Side-chain changes at the interface of a nanobody and a DUF6950 protein

The starting design was a 125-residue nanobody modelled against a DUF6950 domain-containing protein from Hyphomicrobiales, where it lay across strands, loops and a neighbouring helix.

Target sequence: MNLKAFIEAPRHHAWGGVDGDDCMTLLATWVAEITGVDPAASLRGTYRDREGADAIIAEAGGMVPLVERLVLPSLCRRVQLPADGDIAVVAGPDGHEAGAIRFGPLWAMMSLRGVMAKRWDAKAIWRPIHA

Starting nanobody: QVQLQESGGGLVQAGGSLRLSCAASGRTLDDVAVGWYRQAPGKEREFVATILEDVRIKYADSVKGRFTISRDNAKNTVYLQMNSLKPEDTAVYYCAAAIELVIGEWVRESQYDYWGQGTQVTVSS

Backbone model:
């Protein structure tokens, strides 16, 4: 459950988030570590590639609405200012969105190469509710 | 793309101190991992220290307690303060940057995409 230990653990990319995580499921794995409930349980293994992930995001109306549907109100609360261990939807310079976890002044996110940390802008931030 | 230029190397007696600088251009280093590696003649390049936004600082065991890595984002520069130098610290010191560093594997040389030309440090006995 320690944030540092979570971020430093060996992790690898897997579309669908079954034996790894992708850009949507990493934040859910973190929420599960804190709350004991996996907000992405119903999504894991239902898709196996980028196109499948994009379809789920599109059906929700975007990554922000998707995350809110999964984590509000019981697992997280919406916040305006980030703190360590918060989750977010962040956007890079190209407008690409990713689920991320606040880690110091950076956002940790799952990439095809593993977990990376960036100063991307947060579009929405949520704070997991500790049990 | 990032260009890195090391400076501050030289000849120093054992027990002395040097500060190496790694100045970056082409990109700010504020969310980039910057590491120092060194290579003695006839040996493989080895990890010395790395820093990611003061959140993650790691040292090789052989330098822990003697070397300090730090960052000045205003000058887009990373420093390696080397104290209590020993003859076995003699090497070419390289600055390296990783824009897409994988957390948990960040001491691995292959994670660093940009490298400086190196600066010689010679510690006389």
């Amino acid at each position: 459950m320690n944030l540092k230990a979570f971020i430093e653990a060996p992790r690898h990319h897997a579309w669908g988030g079954v034996d790894g995580d992708d850009c949507m499921t990493l934040l859910a794995t973190w929420v599960a570590e804190i709350t004991g409930v996996d907000p992405a349980a119903s999504l894991r293994g239902t898709y196996r590639d980028r196109e499948g992930a994009d379809a789920i995001i599109a059906e929700a109306g975007g990554m922000v609405p998707l995350v809110e549907r999964l984590v509000l109100p019981s697992l997280c609360r919406r916040v305006q200012l980030p703190a360590d261990g918060d989750i977010a939807v962040v956007a890079g310079p190209d407008g690409h969105e990713a689920g991320a976890i606040r880690f110091g002044p950076l956002w940790a996110m799952m990439s095809l190469r593993g977990v990376m940390a960036k100063r991307w802008d947060a579009k929405a931030i949520w704070r997991p509710i500790h049990a | 793309q990032v260009q890195l230029q090391e400076s501050g190397g030289g000849l120093v007696q054992a027990g002395g101190s040097l500060r190496l600088s790694c100045a970056a251009s082409g990109r700010t280093l504020d969310d980039v991992a910057v590491g120092w590696y060194r290579q003695a003649p006839g040996k493989e390049r080895e990890f010395v220290a790395t820093i990611l936004e003061d959140v993650r600082i790691k040292y090789a065991d052989s330098v822990k307690g003697r070397f300090t890595i730090s960052r000045d984002n205003a000058k887009n520069t990373v420093y390696l303060q080397m104290n209590s130098l020993k003859p076995e610290d003699t090497a070419v010191y390289y600055c390296a940057a990783a824009i897409e560093l994988v957390i948990g594997e960040w001491v691995r040389e292959s994670q660093y995409d940009y490298w400086g030309q190196g600066t010689q440090v010679t510690v006389s006995s």

Residues are numbered sequentially along each chain, without an antibody numbering scheme. CDR1 sat beside the target's Lys118 and Arg119, while CDR2 covered its Phe103, Pro105 and Leu106. CDR3 ran along the target from Arg113 to Lys118 and reached the helix at Ile7 and Glu8. All structures and binding effects were computed, and experiments would be needed to confirm them. Each mutant was compared with the parent sequence, meaning the best design up to that point.

1. L101Y placed a tyrosine in CDR3, where the leucine had only grazed the target's Val115 and Met116. The mutant was predicted to be affinity-lowering and was set aside. It could not be placed reliably on the target, so poor accommodation of the larger ring is only a possible explanation.

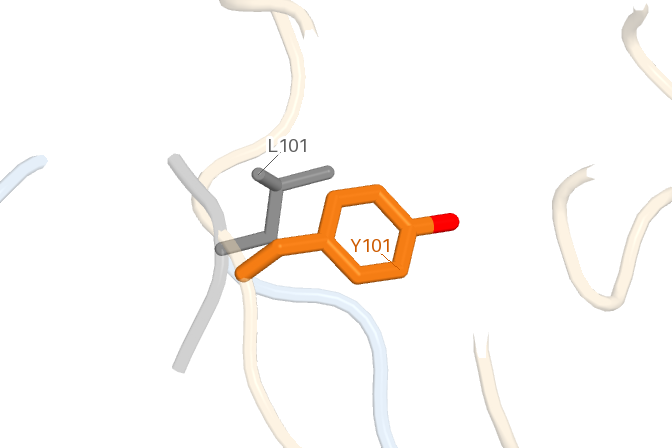
The L101Y site, with the old side chain gray and the new one orange; target residues, blue in close-ups, are too distant to be drawn here. Here and below, any dashes link polar atoms that lie close in one sampled model; some don't hold up in repeat predictions, and the text doesn't count them.

2. L52R replaced a CDR2 leucine that rested against the target's Leu106. With this change, the modelled association seemed to deteriorate. No dependable structure emerged, but a charged arginine would plausibly be a poor partner for a hydrophobic side chain.

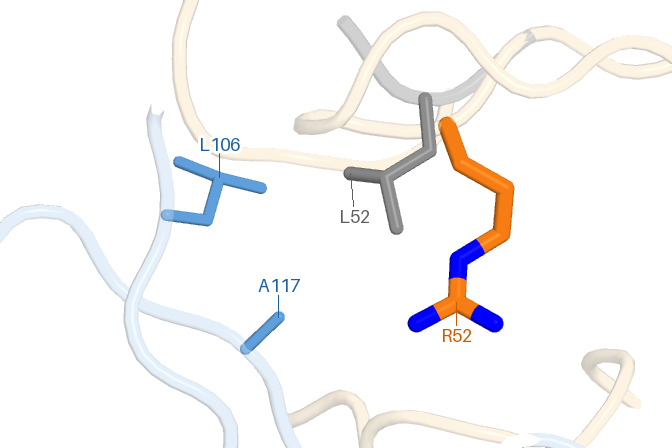
L52R, laid onto the parent's pose, with target Leu106 and Ala117.

3. D31G removed a CDR1 side chain in marginal contact with the target's Leu106, Lys118 and Arg119. Our model estimated that binding was essentially unchanged, and the parent sequence was kept. The glycine made no persistent contact, and the binder's Asp30 lost its salt bridge to target Arg119, suggesting that neither aspartate's charge contributed much in this background.

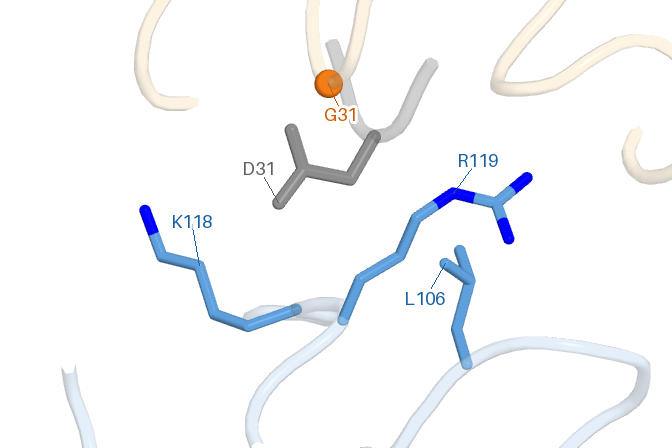
D31G beside target Leu106, Lys118 and Arg119.

4. E100K and G104A were made together in CDR3. Glu100 had touched the target's Met116 and held its Arg113 through a salt bridge and a backbone hydrogen bond, while Gly104 brushed target Glu8. The mutant was classed as affinity-lowering in the prediction. Its placement was uncertain; a lysine might be repelled by target Arg113 and Lys118, although the alanine could also have contributed.

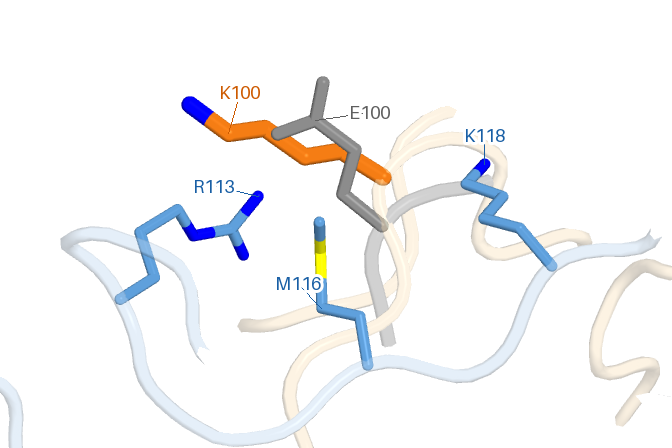
E100K, laid onto the parent's pose, with target Arg113, Met116 and Lys118.

5. E53Q and V55H altered CDR2 residues that both lay against the target's Pro105. Glu53 also met target Leu106 and formed a salt bridge with Arg119. With this pair, the computed association appeared to weaken. The new contacts could not be established, leaving either the lost charge or the bulkier histidine as a possible cause.

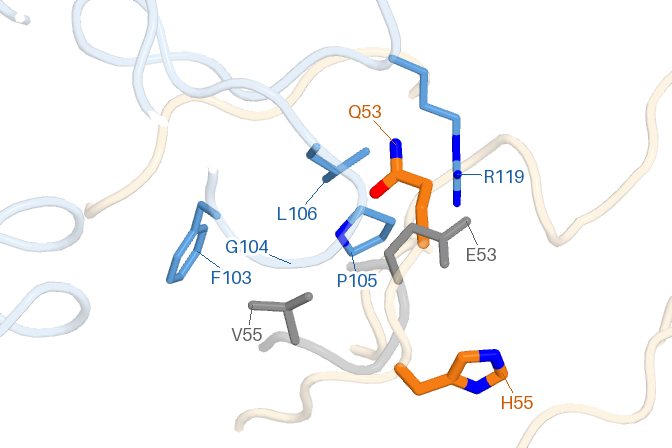
E53Q and V55H with target Phe103, Pro105, Leu106 and Arg119.

6. I99L changed a CDR3 residue whose backbone was hydrogen-bonded to the target's Lys118. Our model estimated no appreciable change in binding, so the isoleucine stayed. The mutant's position on the target remained unresolved, though tolerance would be reasonable for a contact made through the main chain.

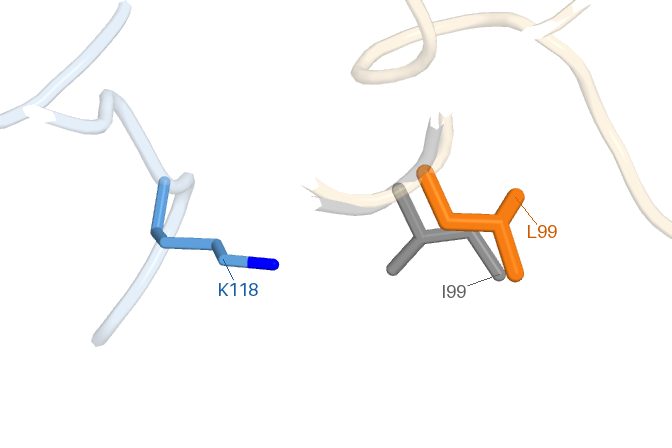
I99L next to target Lys118.

7. L52R and E53L replaced neighbouring CDR2 residues that touched the target's Leu106, with Glu53 also engaging its Pro105 and Arg119. The combination was predicted to lower affinity. It gave no trustworthy complex. Leucine cannot form a salt bridge, but L52R had been unfavourable alone, so the effect of E53L is unknown.

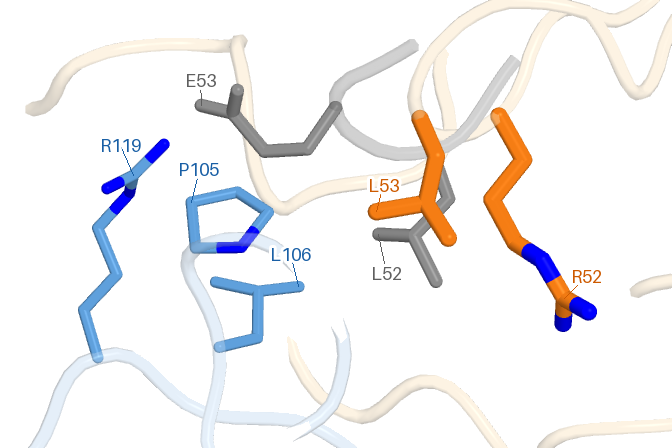
L52R and E53L with target Pro105, Leu106 and Arg119.

8. V55I lengthened the CDR2 valine lying against the target's Pro105. The modelled association seemed to hold, and the parent sequence was retained. The isoleucine kept no lasting contact with the target, which suggests that this contact with the proline mattered little.

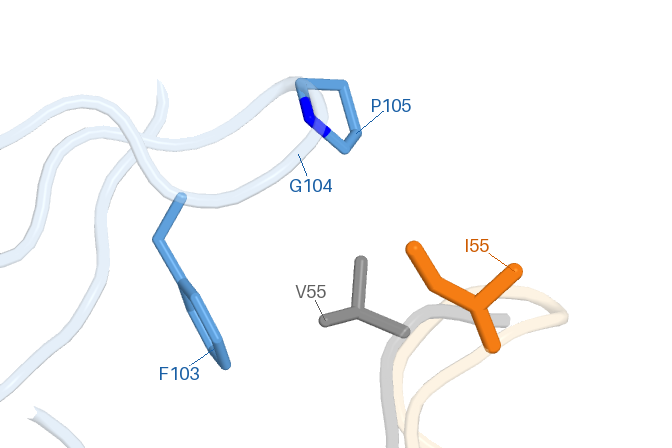
V55I beside target Phe103, Gly104 and Pro105.

9. V55L exchanged the same valine, next to target Pro105, for a differently branched side chain. Our model estimated that binding stayed about the same, and valine again remained. Although the leucine's contacts were uncertain, the position appeared to accept a somewhat larger aliphatic residue without benefit.

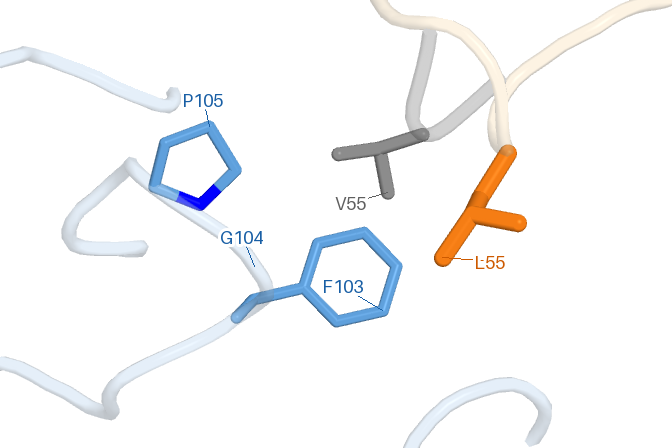
V55L beside target Phe103, Gly104 and Pro105.

10. Q111W introduced tryptophan at a CDR3 glutamine that only just reached the target's Arg113. The calculation marked this mutant as affinity-lowering. No reliable contacts were available to explain the result, though the large ring may have disturbed the loop.

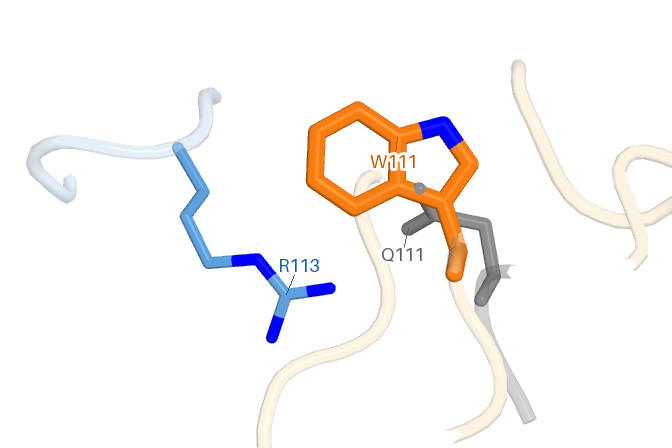
Q111W near target Arg113.

11. R56F and I103P changed CDR2 and CDR3 together. Arg56 had formed a salt bridge with target Glu8 and leaned on target Phe103. Ile103 had nestled among the target's Ile7, Glu8, Val115 and Met116, sharing a main-chain hydrogen bond with Val115. With both changes, the predicted association seemed to worsen. No arrangement could be assigned with confidence. Proline constrains the backbone and lacks an amide hydrogen, so it may have disrupted that pairing, but neither change was tested alone.

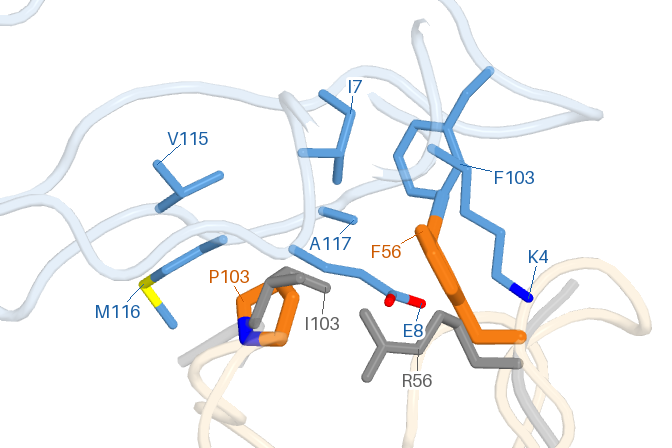
R56F and I103P with target Ile7, Glu8, Phe103, Val115 and Met116.

12. L101K and I103L replaced the CDR3 leucine skirting target Val115 and Met116 and the isoleucine seated between those residues and the helix. Our model estimated that the pair diminished binding. The geometry was left undetermined; either a charge beside nonpolar residues or the altered branching could have been responsible.

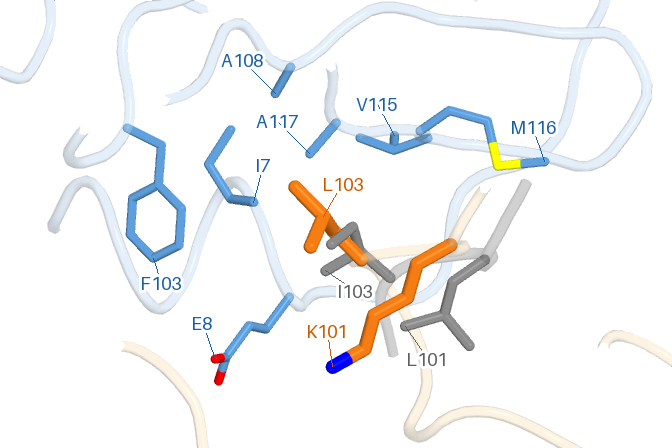
L101K and I103L with target Ile7, Glu8, Val115 and Met116.

13. R56V shortened the CDR2 arginine that paired with the target's Glu8 and touched its Phe103. The mutant was predicted to be affinity-enhancing and became the parent sequence. Valine kept the Phe103 contact but gave up the salt bridge, and the bridge between binder Asp30 and target Arg119 also disappeared. A compact nonpolar group probably suited the aromatic ring better than a long, flexible, charged one.

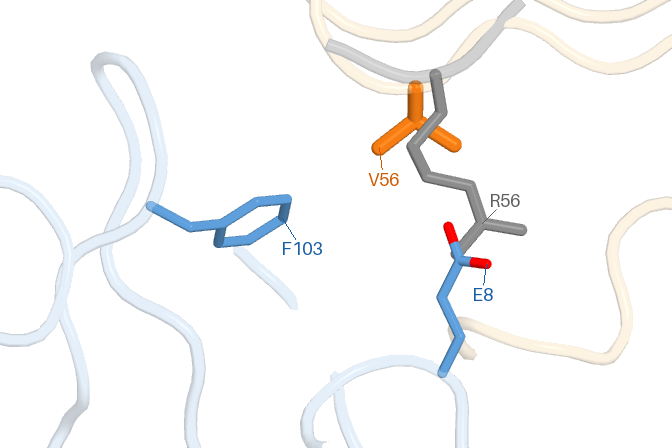
R56V with target Glu8 and Phe103.

14. D31N and W106A were added to this new parent, in which Asp31 of CDR1 rested on target Lys118 and Trp106 of CDR3 skimmed target Glu8. The computed association appeared to hold, and neither change was carried forward. Asn31 made only glancing contacts with the target's Leu106 and Ala117 to Arg119, Ala106 made none consistently, and binder Glu53 lost contact with target Pro105. The tryptophan's bulk therefore seemed dispensable, at least in this pairing.

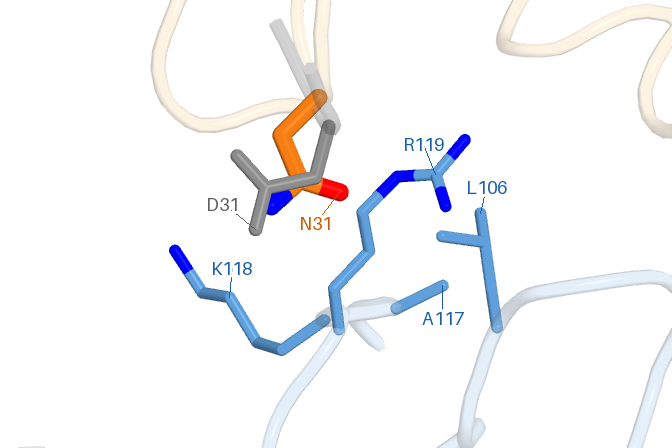
D31N with target Leu106, Ala117, Lys118 and Arg119.

15. V102I enlarged a CDR3 valine lying over the target's Arg113 and Gly114. Our model estimated that it boosted binding, and it joined R56V in the parent sequence. Isoleucine covered the same residues, while binder Val55 gained a backbone hydrogen bond to target Lys4. The extra carbon may have improved the fit against the target and subtly reseated the nanobody.

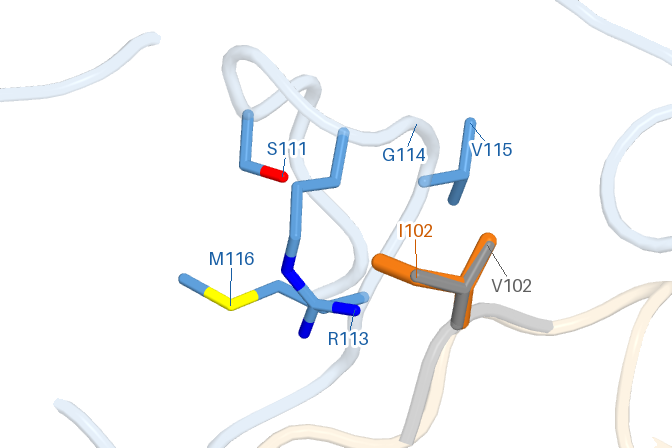
V102I with target Ser111, Arg113, Gly114, Val115 and Met116.

16. E100N and G104S changed CDR3. In the parent sequence, Glu100 touched target Met116 and bonded through its backbone to Arg113, by now without a salt bridge, and Gly104 scarcely reached target Glu8. The mutant was predicted to be strongly affinity-enhancing, and both changes were carried forward. Asn100 preserved the glutamate's contacts and added a hydrogen bond to target Lys118, while Ser104 settled against target Pro10; binder Ile103 lost contact with target Ile7. A shorter, neutral hydrogen-bonding group and a small added contact surface may both have helped, but their shares cannot be separated.

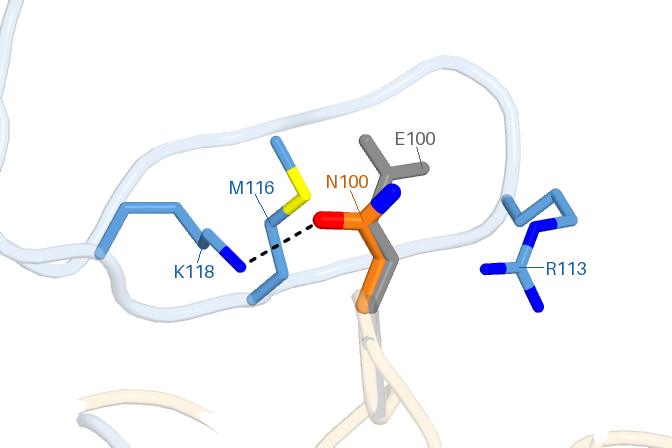
E100N with target Arg113, Met116 and Lys118.

17. V56L extended the CDR2 valine resting on the target's Phe103. With this change, the modelled association seemed to stay level, and valine was kept. Leucine lay against target Glu8 instead. The binder's Ile103 regained target Ile7, while its Val55 lost the bond to target Lys4, so gains and losses may have cancelled.

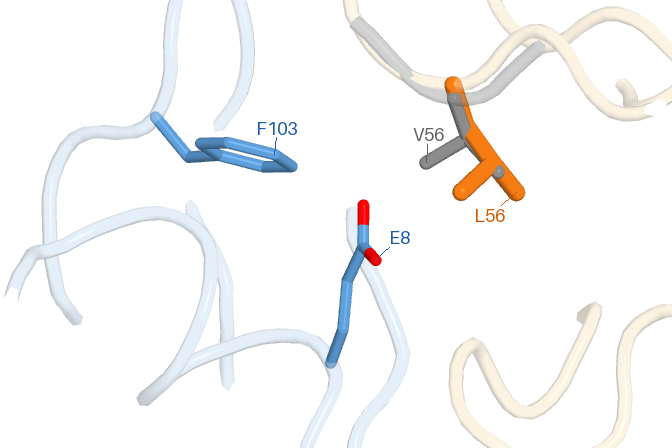
V56L with target Glu8 and Phe103.

18. D31Q and I99L changed binder residues whose backbones both bonded to target Lys118. Asp31 by now also formed a salt bridge with that lysine, lay against it and Arg119, and hydrogen-bonded to the arginine's backbone. Our model estimated that the pair reduced binding, and it was not retained. Leu99 kept its backbone bond, whereas Gln31 only grazed Lys118. The binder's Arg27 no longer sat near that like charge, but any relief was evidently insufficient. Since I99L alone had been neutral in the starting design, loss of the aspartate's interactions was the likelier cause.

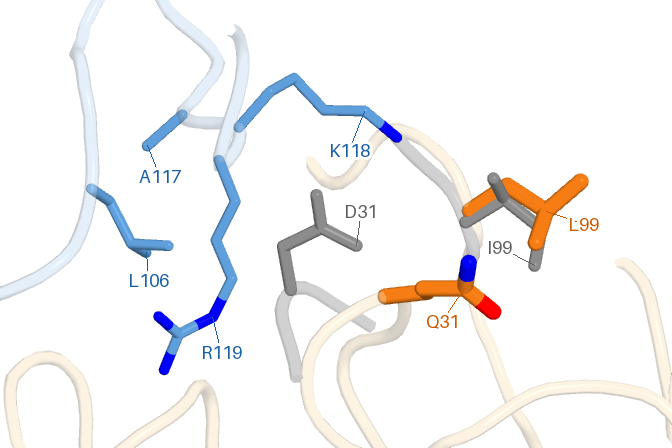
D31Q and I99L with target Leu106, Ala117, Lys118 and Arg119.

The best design overall carried R56V, E100N, V102I and G104S. It was predicted to bind far better than the starting design, and its interface was modelled with confidence.

Final nanobody: QVQLQESGGGLVQAGGSLRLSCAASGRTLDDVAVGWYRQAPGKEREFVATILEDVVIKYADSVKGRFTISRDNAKNTVYLQMNSLKPEDTAVYYCAAAINLIISEWVRESQYDYWGQGTQVTVSS

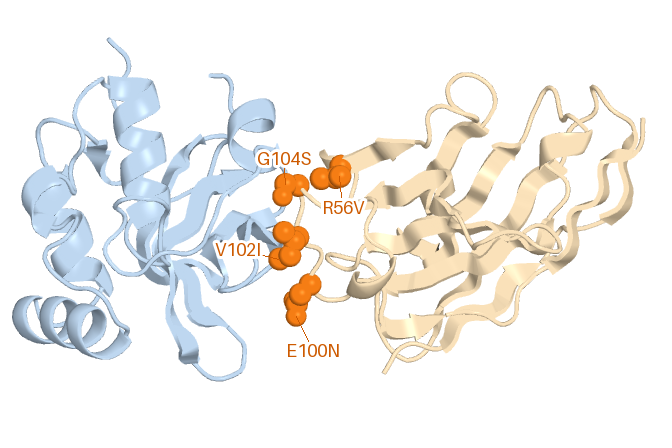
The whole final complex, with the target pale blue, the binder pale orange and the side chains that differ from the start as orange spheres.

For this target, the predictions favoured a CDR3 that hydrogen-bonds through its backbone, with binder positions 99, 100 and 103 meeting target Lys118, Arg113 and Val115, respectively. They preferred isoleucine to valine at binder position 102, and favoured asparagine at 100 together with serine at 104. The binder's Ile103 remained against target Glu8 and Met116; both mutants replacing it fared worse, although each carried another change.

In CDR2, the favoured arrangement placed Leu52 against target Leu106, an aliphatic residue at 56 near target Phe103, and Glu53 opposite target Arg119, while position 55 accepted valine, isoleucine or leucine. In CDR1, Asp31 appeared worth keeping once it engaged target Lys118 and Arg119 closely, despite being replaceable in earlier backgrounds. The predictions argued against arginine at binder position 52 and large aromatic residues at 101 and 111. More tentatively, because the evidence came from paired changes, they also discouraged proline at 103 and lysine at 100 or 101, where the nearby target surface is already positively charged.